# Reading a minibinder's interface with a ricin domain

A tryptophan on one of the target's strands is the landmark of this binding site, flanked by aspartates, a histidine and loops that display a phenylalanine and a proline. The target is a RICIN domain-containing protein from Paenibacillus, possibly just one domain of it, and the binder is a 76-residue minibinder that meets it mainly with two helices.

Target sequence: MDFFDLTPAEPAAWTGSIYKLINPNSGKGLDVAGGERGNGTNVQIWEDNNTSAQEWRVTSLGDGAYTLINPNSGRALDVAGTGTADGTNVHIWDDFGGNPAQRWAIIRSNNGYKLINPNSGKALDVAGGGTANGTNVQIWSDYGNAAQTWQLYRK

Starting binder: RSYEELVRIAERTLRIYEREFLELLEGGDDEKIDSFVEYLEMTFDDVNERYPTPESRRLIRRLRRKIRRYRRRRAQ

Co-folded model of the target and the binder:
Amino acid sequence: MDFFDLTPAEPAAWTGSIYKLINPNSGKGLDVAGGERGNGTNVQIWEDNNTSAQEWRVTSLGDGAYTLINPNSGRALDVAGTGTADGTNVHIWDDFGGNPAQRWAIIRSNNGYKLINPNSGKALDVAGGGTANGTNVQIWSDYGNAAQTWQLYRK
Amino acid sequence: RSYEELVRIAERTLRIYEREFLELLEGGDDEKIDSFVEYLEMTFDDVNERYPTPESRRLIRRLRRKIRRYRRRRAQ
Repeated sequence: MDFFDLTPAEPAAWTGSIYKLINPNSGKGLDVAGGERGNGTNVQIWEDNNTSAQEWRVTSLGDGAYTLINPNSGRALDVAGTGTADGTNVHIWDDFGGNPAQRWAIIRSNNGYKLINPNSGKALDVAGGGTANGTNVQIWSDYGNAAQTWQLYRK
Repeated sequence: RSYEELVRIAERTLRIYEREFLELLEGGDDEKIDSFVEYLEMTFDDVNERYPTPESRRLIRRLRRKIRRYRRRRAQ
């Protein structure tokens, strides 16, 4: 596939731009379920459809961590309840300026990146390595595997 | 990560959130404060389920007292 200006960007180029995040194992994008905007709306993988549900503004916090804000909702990719356990859900919630639940380190891994929540030390993870539309996204112990690999494509 | 380390992280998180709650109160945006309070209840549930120590319980009670004071003021 030919990605016009879609080669995964380097970490220094992340700030301020809107990206889609594709899990190469599934070929699917990080997606706000139903394109809903409200607090607690679930995050999943879904077929790359180039919609606002799959847009993430990646912004540096200046200390090696980033926020990921869905511009459609203005809400942040958020570890539910600031949990630290394997299987803690990920959803969107009001942007609180990069609090412990909303901070992500973006680290080179495999043919892409892993997104590590520094508070928990855990990776953004496609549940069970699933590939179907609607497969849940969560945090899980960092194994650097295919379920935890994301490619960032500038939009 | 050991259980003891996860307890320390949970306690630190509660202290961070107490500071953030106080900052949000100074800002006066009640919709944002209400949203944060709703979020805090999820954090309390997680900590109470997984890391129920005397210290975590004390931190939650302290923060809950502040939340109650805000709710009373909000209702006026």

Nothing here is measured in a lab: structures and outcomes alike are computed predictions. Each round makes one change to the running best, initially the starting binder, and is judged against it.

## Round 1: F36->V

The binder's F36, on helix 2, rests against the target's F96. What happens when valine takes its place?

Result: The design ranks worse and the change is dropped. No reliable bound arrangement emerges. Valine is hydrophobic but short, and probably cannot replace the contact between two aromatic rings.

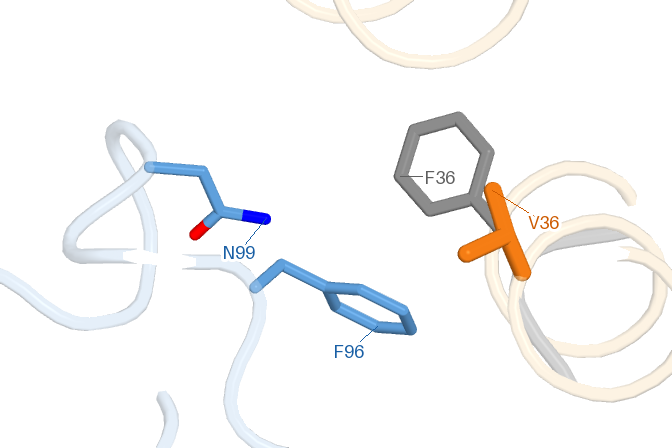
F36->V laid onto the earlier design's pose near target F96 and N99, with the old side chain gray, the new one orange and the target's residues blue. Each close-up shows one of several predicted models, with close polar atoms joined by dashes; some don't hold up in repeat predictions, and the text doesn't count them.

## Round 2: I16->D

On helix 1, the binder's I16 lies against the target's P100. How does aspartate fare here?

Result: Predicted affinity falls, so I16 stays. The variant has no dependable placement on the target. A proline ring offers no hydrogen-bond donor, so a carboxylate beside it would likely shed water for nothing in return.

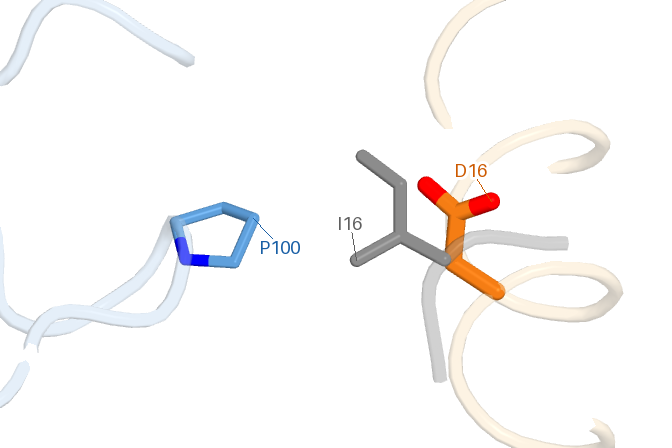
I16->D beside target P100.

## Round 3: R1->K

The binder's R1, in its opening loop, hydrogen-bonds to the backbone of target N119 and S120. What does lysine do in its place?

Result: The ranking is essentially unchanged, and R1 is retained. Lysine only grazes target N119, S120 and G121. The arginine's bonds appear to add little, perhaps because a chain end is mobile and exposed to water.

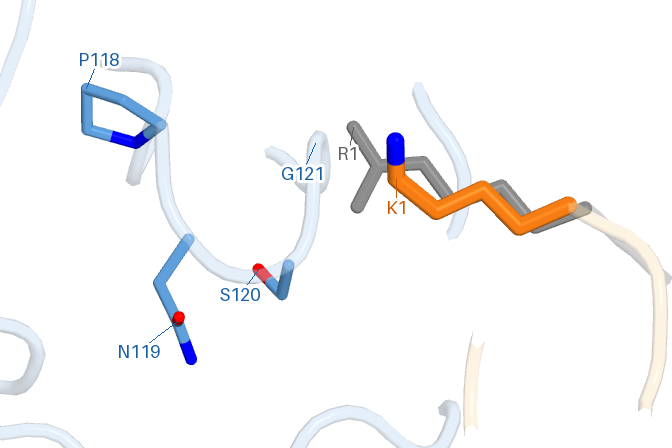
R1->K with target P118, N119, S120 and G121.

## Round 4: R12->I

The binder's R12, on helix 1, makes a hydrogen bond to target N119. What follows from putting isoleucine there?

Result: The modelled interaction gets weaker, and the change is discarded. The binder's position on the target becomes uncertain. A purely hydrophobic side chain may be a poor neighbour for the asparagine's polar amide.

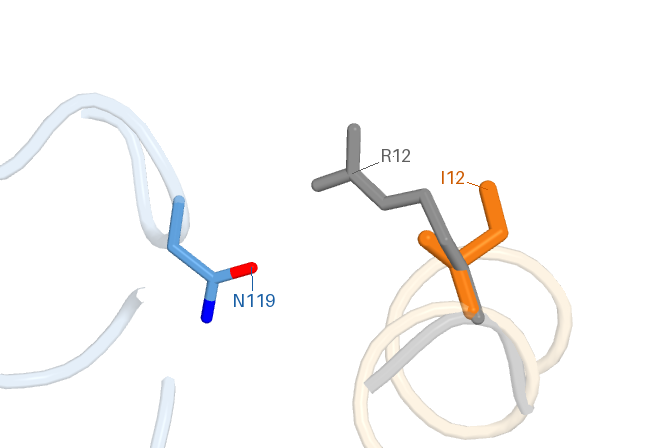
R12->I laid onto the earlier design's pose, beside target N119.

## Round 5: E20->S

The binder's E20, on helix 1, just brushes target N99 and P100. What is the effect of serine?

Result: Predicted affinity rises, and this becomes the running best. S20 makes no lasting contact with the target, but the binder's Y17 gains a hydrogen bond to target N99. The benefit plausibly comes from removing an unpartnered negative charge, letting the nearby tyrosine settle in.

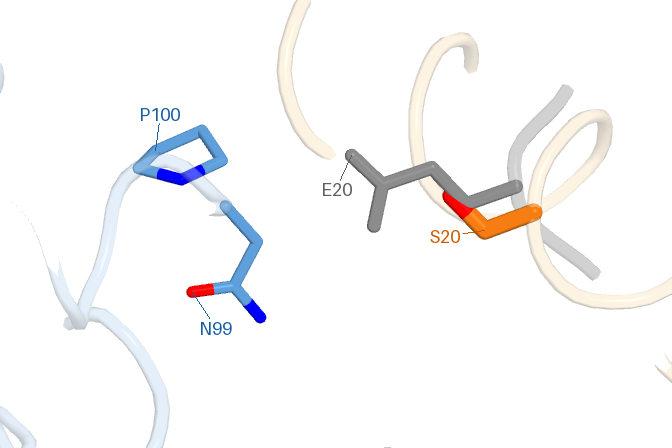
E20->S near target N99 and P100.

## Round 6: R12->F

In the running best, the binder's R12 only skims target N119. How does phenylalanine compare?

Result: The design ranks worse, so arginine remains. As with isoleucine, no trustworthy complex is predicted. Since the arginine was hardly in contact, a lost bond is an unlikely explanation; hydrophobic character at this polar edge is a likelier one.

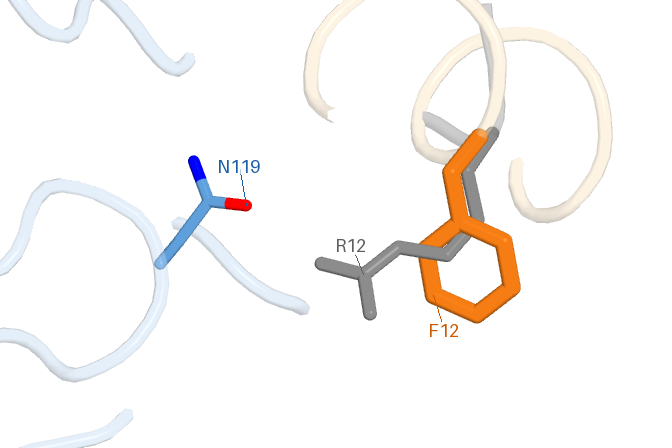
R12->F beside target N119.

## Round 7: Y39->L

The binder's Y39, on helix 2, lies against target D78, G81 and W93. It hydrogen-bonds to D78 and T82, and to the backbone of V79, G81 and T82. What happens with leucine?

Result: The modelled interface deteriorates, and Y39 is kept. The variant finds no convincing way to sit on the target. Leucine has neither ring nor hydroxyl, so it presumably leaves the pocket underfilled and its polar groups unpaired.

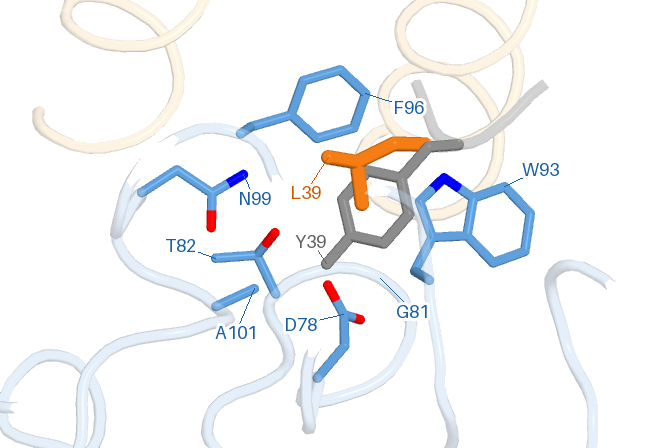
Y39->L among target D78, G81, T82, W93 and F96.

## Round 8: Y39->I

The same binder tyrosine, with its contacts to target W93 and the stretch from D78 to T82, now becomes isoleucine. How does this change fare?

Result: Predicted affinity falls steeply, and the change is set aside. Again the binding arrangement is uncertain. Isoleucine shares leucine's shortcomings, and its branch next to the backbone may also suit the helix less. Neither variant separates the ring's role from the hydroxyl's.

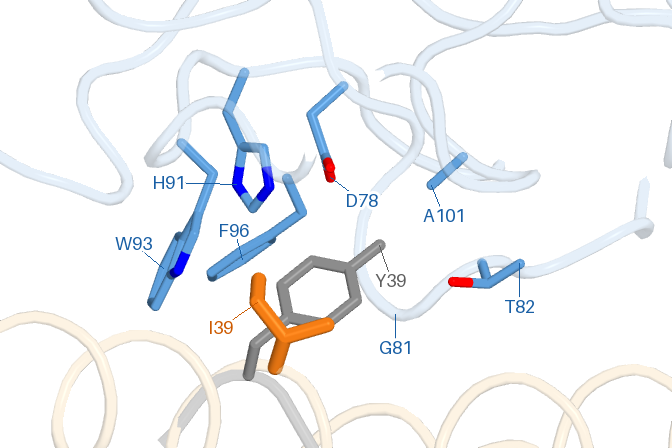
Y39->I laid onto the earlier design's pose, among target D78, G81, T82, H91 and W93.

## Round 9: K32->L

The binder's K32, on helix 2, hydrogen-bonds to the backbone of target D95 and leans on F96. What does leucine do here?

Result: The modelled interaction gets stronger, and L32 joins S20 in the running best. The hydrogen bond is gone, and leucine nestles against target D94 and F96. Despite the nearby aspartates, a compact nonpolar contact seems worth more here than a flexible positive charge.

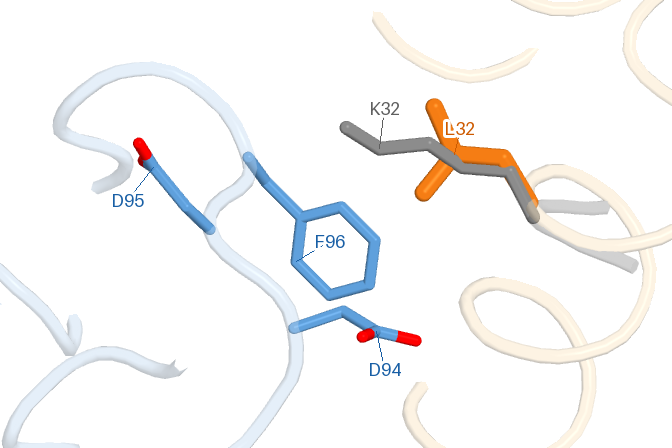
K32->L with target D94, D95 and F96.

## Round 10: S20->M

The binder's S20 has no consistent partner on the target. What comes of replacing it with methionine?

Result: The design ranks better, and M20 is carried forward. It reaches target F96 and N99. Like serine it lacks the original glutamate's charge, and its long, flexible side chain probably adds packing that serine is too short to supply.

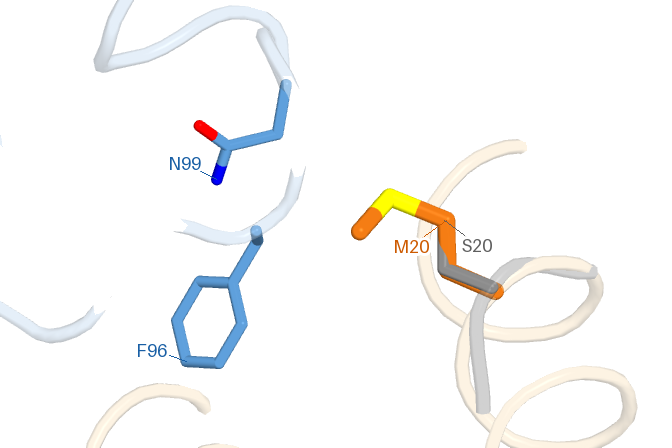
S20->M near target F96 and N99.

## Round 11: F36->S

The binder's F36 still rests on target F96, now alongside L32 and M20. What is the effect of serine at this position?

Result: The modelled interface deteriorates sharply, so F36 stays. Serine still touches F96, and the binder's M42 gains contact with target G81. However, binder M20 loses target N99, and binder S35 loses its backbone hydrogen bond to target W93. Together with the valine result, this suggests that the large ring helps seat its neighbours.

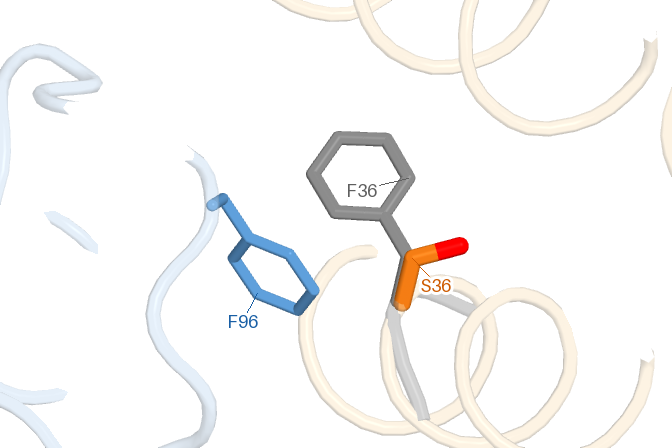
F36->S beside target F96.

## Round 12: L6->S

The binder's L6, on helix 1, makes only glancing contact with target T84. How does serine compare?

Result: Predicted affinity holds about level, and L6 is retained. Serine's contact with T84 is just as faint. Binder R1 loses its bond to the backbone of target N119, and binder M20 loses target F96, which suggests that these contacts, like position 6 itself, are peripheral.

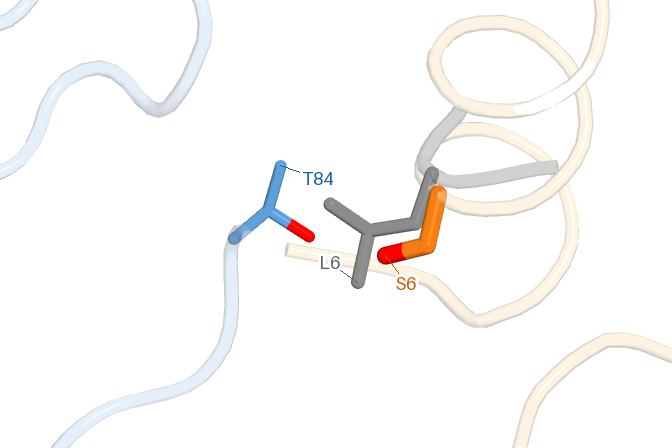
L6->S beside target T84.

## Round 13: L32->W

The binder's L32 sits against target D94 and F96. What happens when it becomes tryptophan?

Result: The modelled interaction gets weaker, and leucine is kept. Tryptophan touches the same target residues, but binder Y39 loses the contact it has with F96 in the running best. The bulky ring may disturb the packing around that phenylalanine.

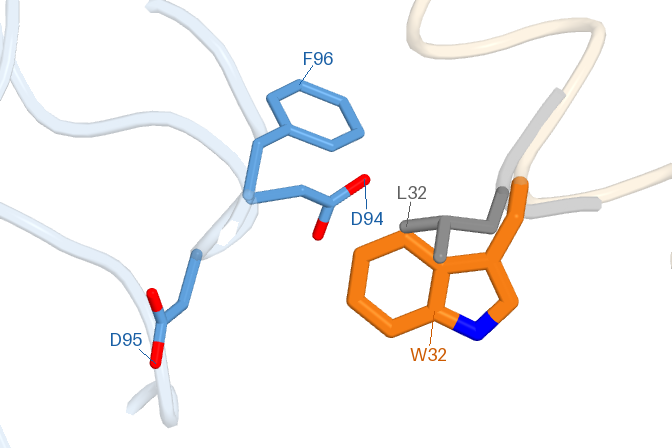
L32->W with target D94, D95 and F96.

## Round 14: L32->F

Phenylalanine is next to replace the binder's L32 against target D94 and F96. How does it fare?

Result: This design ranks worse, leaving L32 in place. Contact with D94 and F96 persists, while binder M20 loses its touch on F96. That loss is harmless in round 12, so the contacts do not fully explain the result. Both aromatics may simply fit the space less well than leucine.

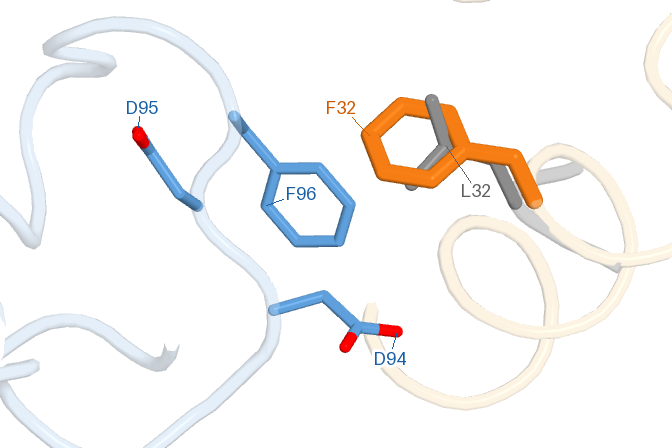
L32->F with target D94, D95 and F96.

## Round 15: Y17->L

The binder's Y17, on helix 1, hydrogen-bonds to target T82 and N99 and lies against both, as well as P100. What follows from a change to leucine?

Result: Predicted affinity falls a long way, and Y17 stays. Leucine scarcely reaches any of those residues. Binder T13 gains a hydrogen bond to target N119, while binder R1 loses its bond to that residue's backbone. Tyrosine's length and hydroxyl seem to bridge the T82 and N99 loops in a way leucine cannot.

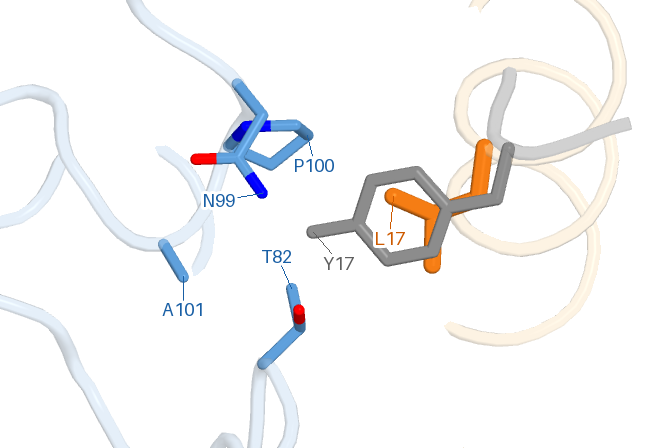
Y17->L with target T82, N99, P100 and A101.

## Round 16: T13->V

The binder's T13, on helix 1, presses against target T82. What does valine do in its place?

Result: The modelled interface improves, and V13 enters the running best. Valine touches T82 as threonine does, so the contacts alone do not explain the gain. The two have nearly the same shape, and a methyl may be easier to bury than a hydroxyl with no partner on the target.

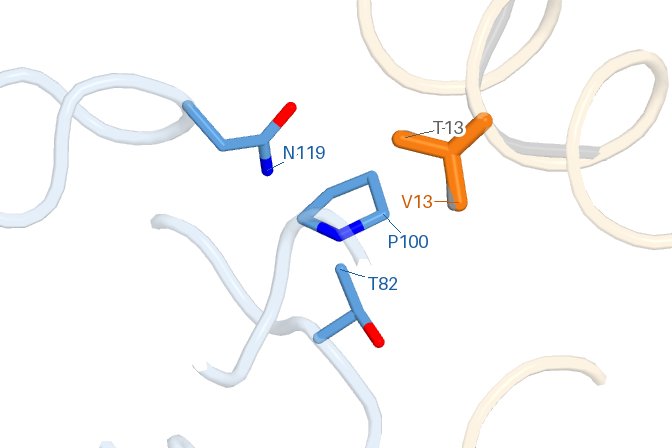
T13->V with target T82, P100 and N119.

## Round 17: S35->V

The binder's S35, on helix 2, hydrogen-bonds to target N39, W93 and D94. It also bonds to W93 through its backbone and fits against D94. What is the effect of valine?

Result: The modelled interaction gets much weaker, and the change is rejected. No credible bound arrangement remains. Valine removes the hydroxyl and adds branched bulk, probably both stranding the polar partners and crowding a tight spot.

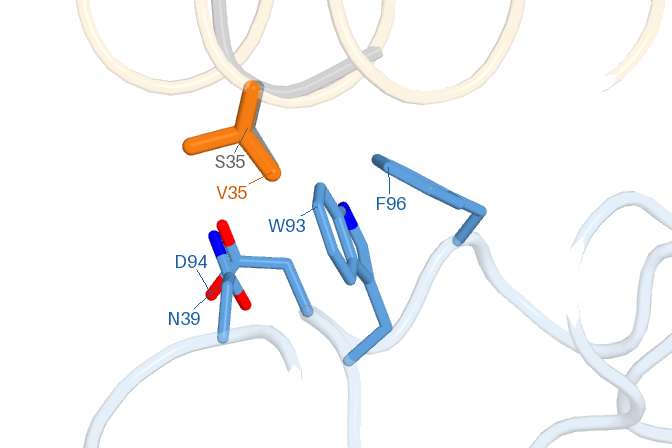
S35->V laid onto the earlier design's pose, among target N39, W93, D94 and F96.

## Round 18: R12->H

The binder's R12 remains in marginal contact with target N119. How does histidine compare?

Result: The design ranks about the same, and R12 is retained. Histidine keeps no regular contact with the target, so a bond from here appears dispensable. Set beside isoleucine and phenylalanine, tried on earlier designs, this suggests that polarity is what the position needs.

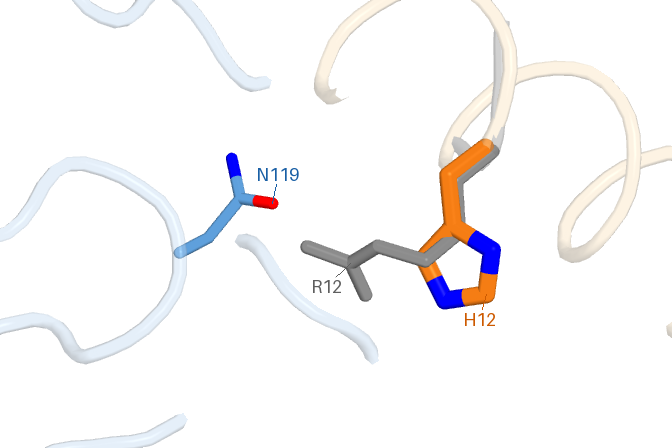
R12->H beside target N119.

## The overall best: T13->V + E20->M + K32->L

The design from round 16 is the overall best, with position 20 reaching methionine by way of serine. It ranks far better than the starting binder, and its interface is predicted with confidence.

Final binder: RSYEELVRIAERVLRIYERMFLELLEGGDDELIDSFVEYLEMTFDDVNERYPTPESRRLIRRLRRKIRRYRRRRAQ

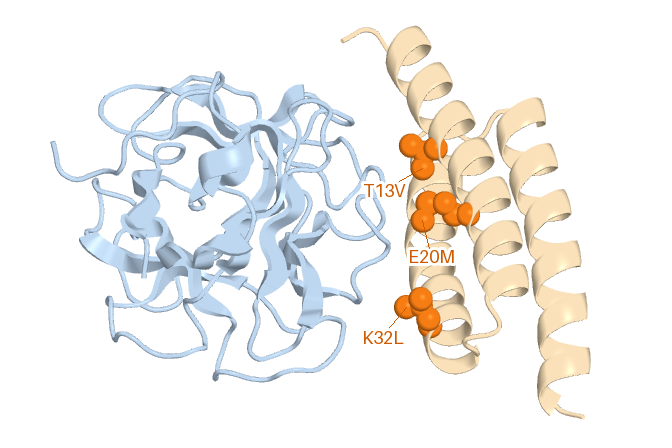
The whole final complex, with the target pale blue, the binder pale orange and the side chains that differ from the start as orange spheres.

## What this target wants from a binder

The predictions favor a core of aromatic and hydrogen-bonding residues. Binder Y39 fills the pocket by target D78, G81, T82 and W93, while binder Y17 links target T82 to N99 and P100. Aliphatic replacements fare poorly at both. Binder position 35 appears to need a small polar side chain, serine, for target N39, W93 and D94, and position 36 a large ring against target F96.

Around that core, the predictions favor nonpolar side chains of moderate size on the binder: V13 on target T82, I16 on P100, M20 by N99, and L32 on D94 and F96. They disfavor acidic residues at 16 and 20, aromatic rings at 32, and hydrophobic residues at 12, where arginine and histidine do about equally well. Positions 1 and 6 tolerate the changes tried. The binder's E38, M42, T43, R50 and Y51 also contact the target but are never varied, so their importance is untested.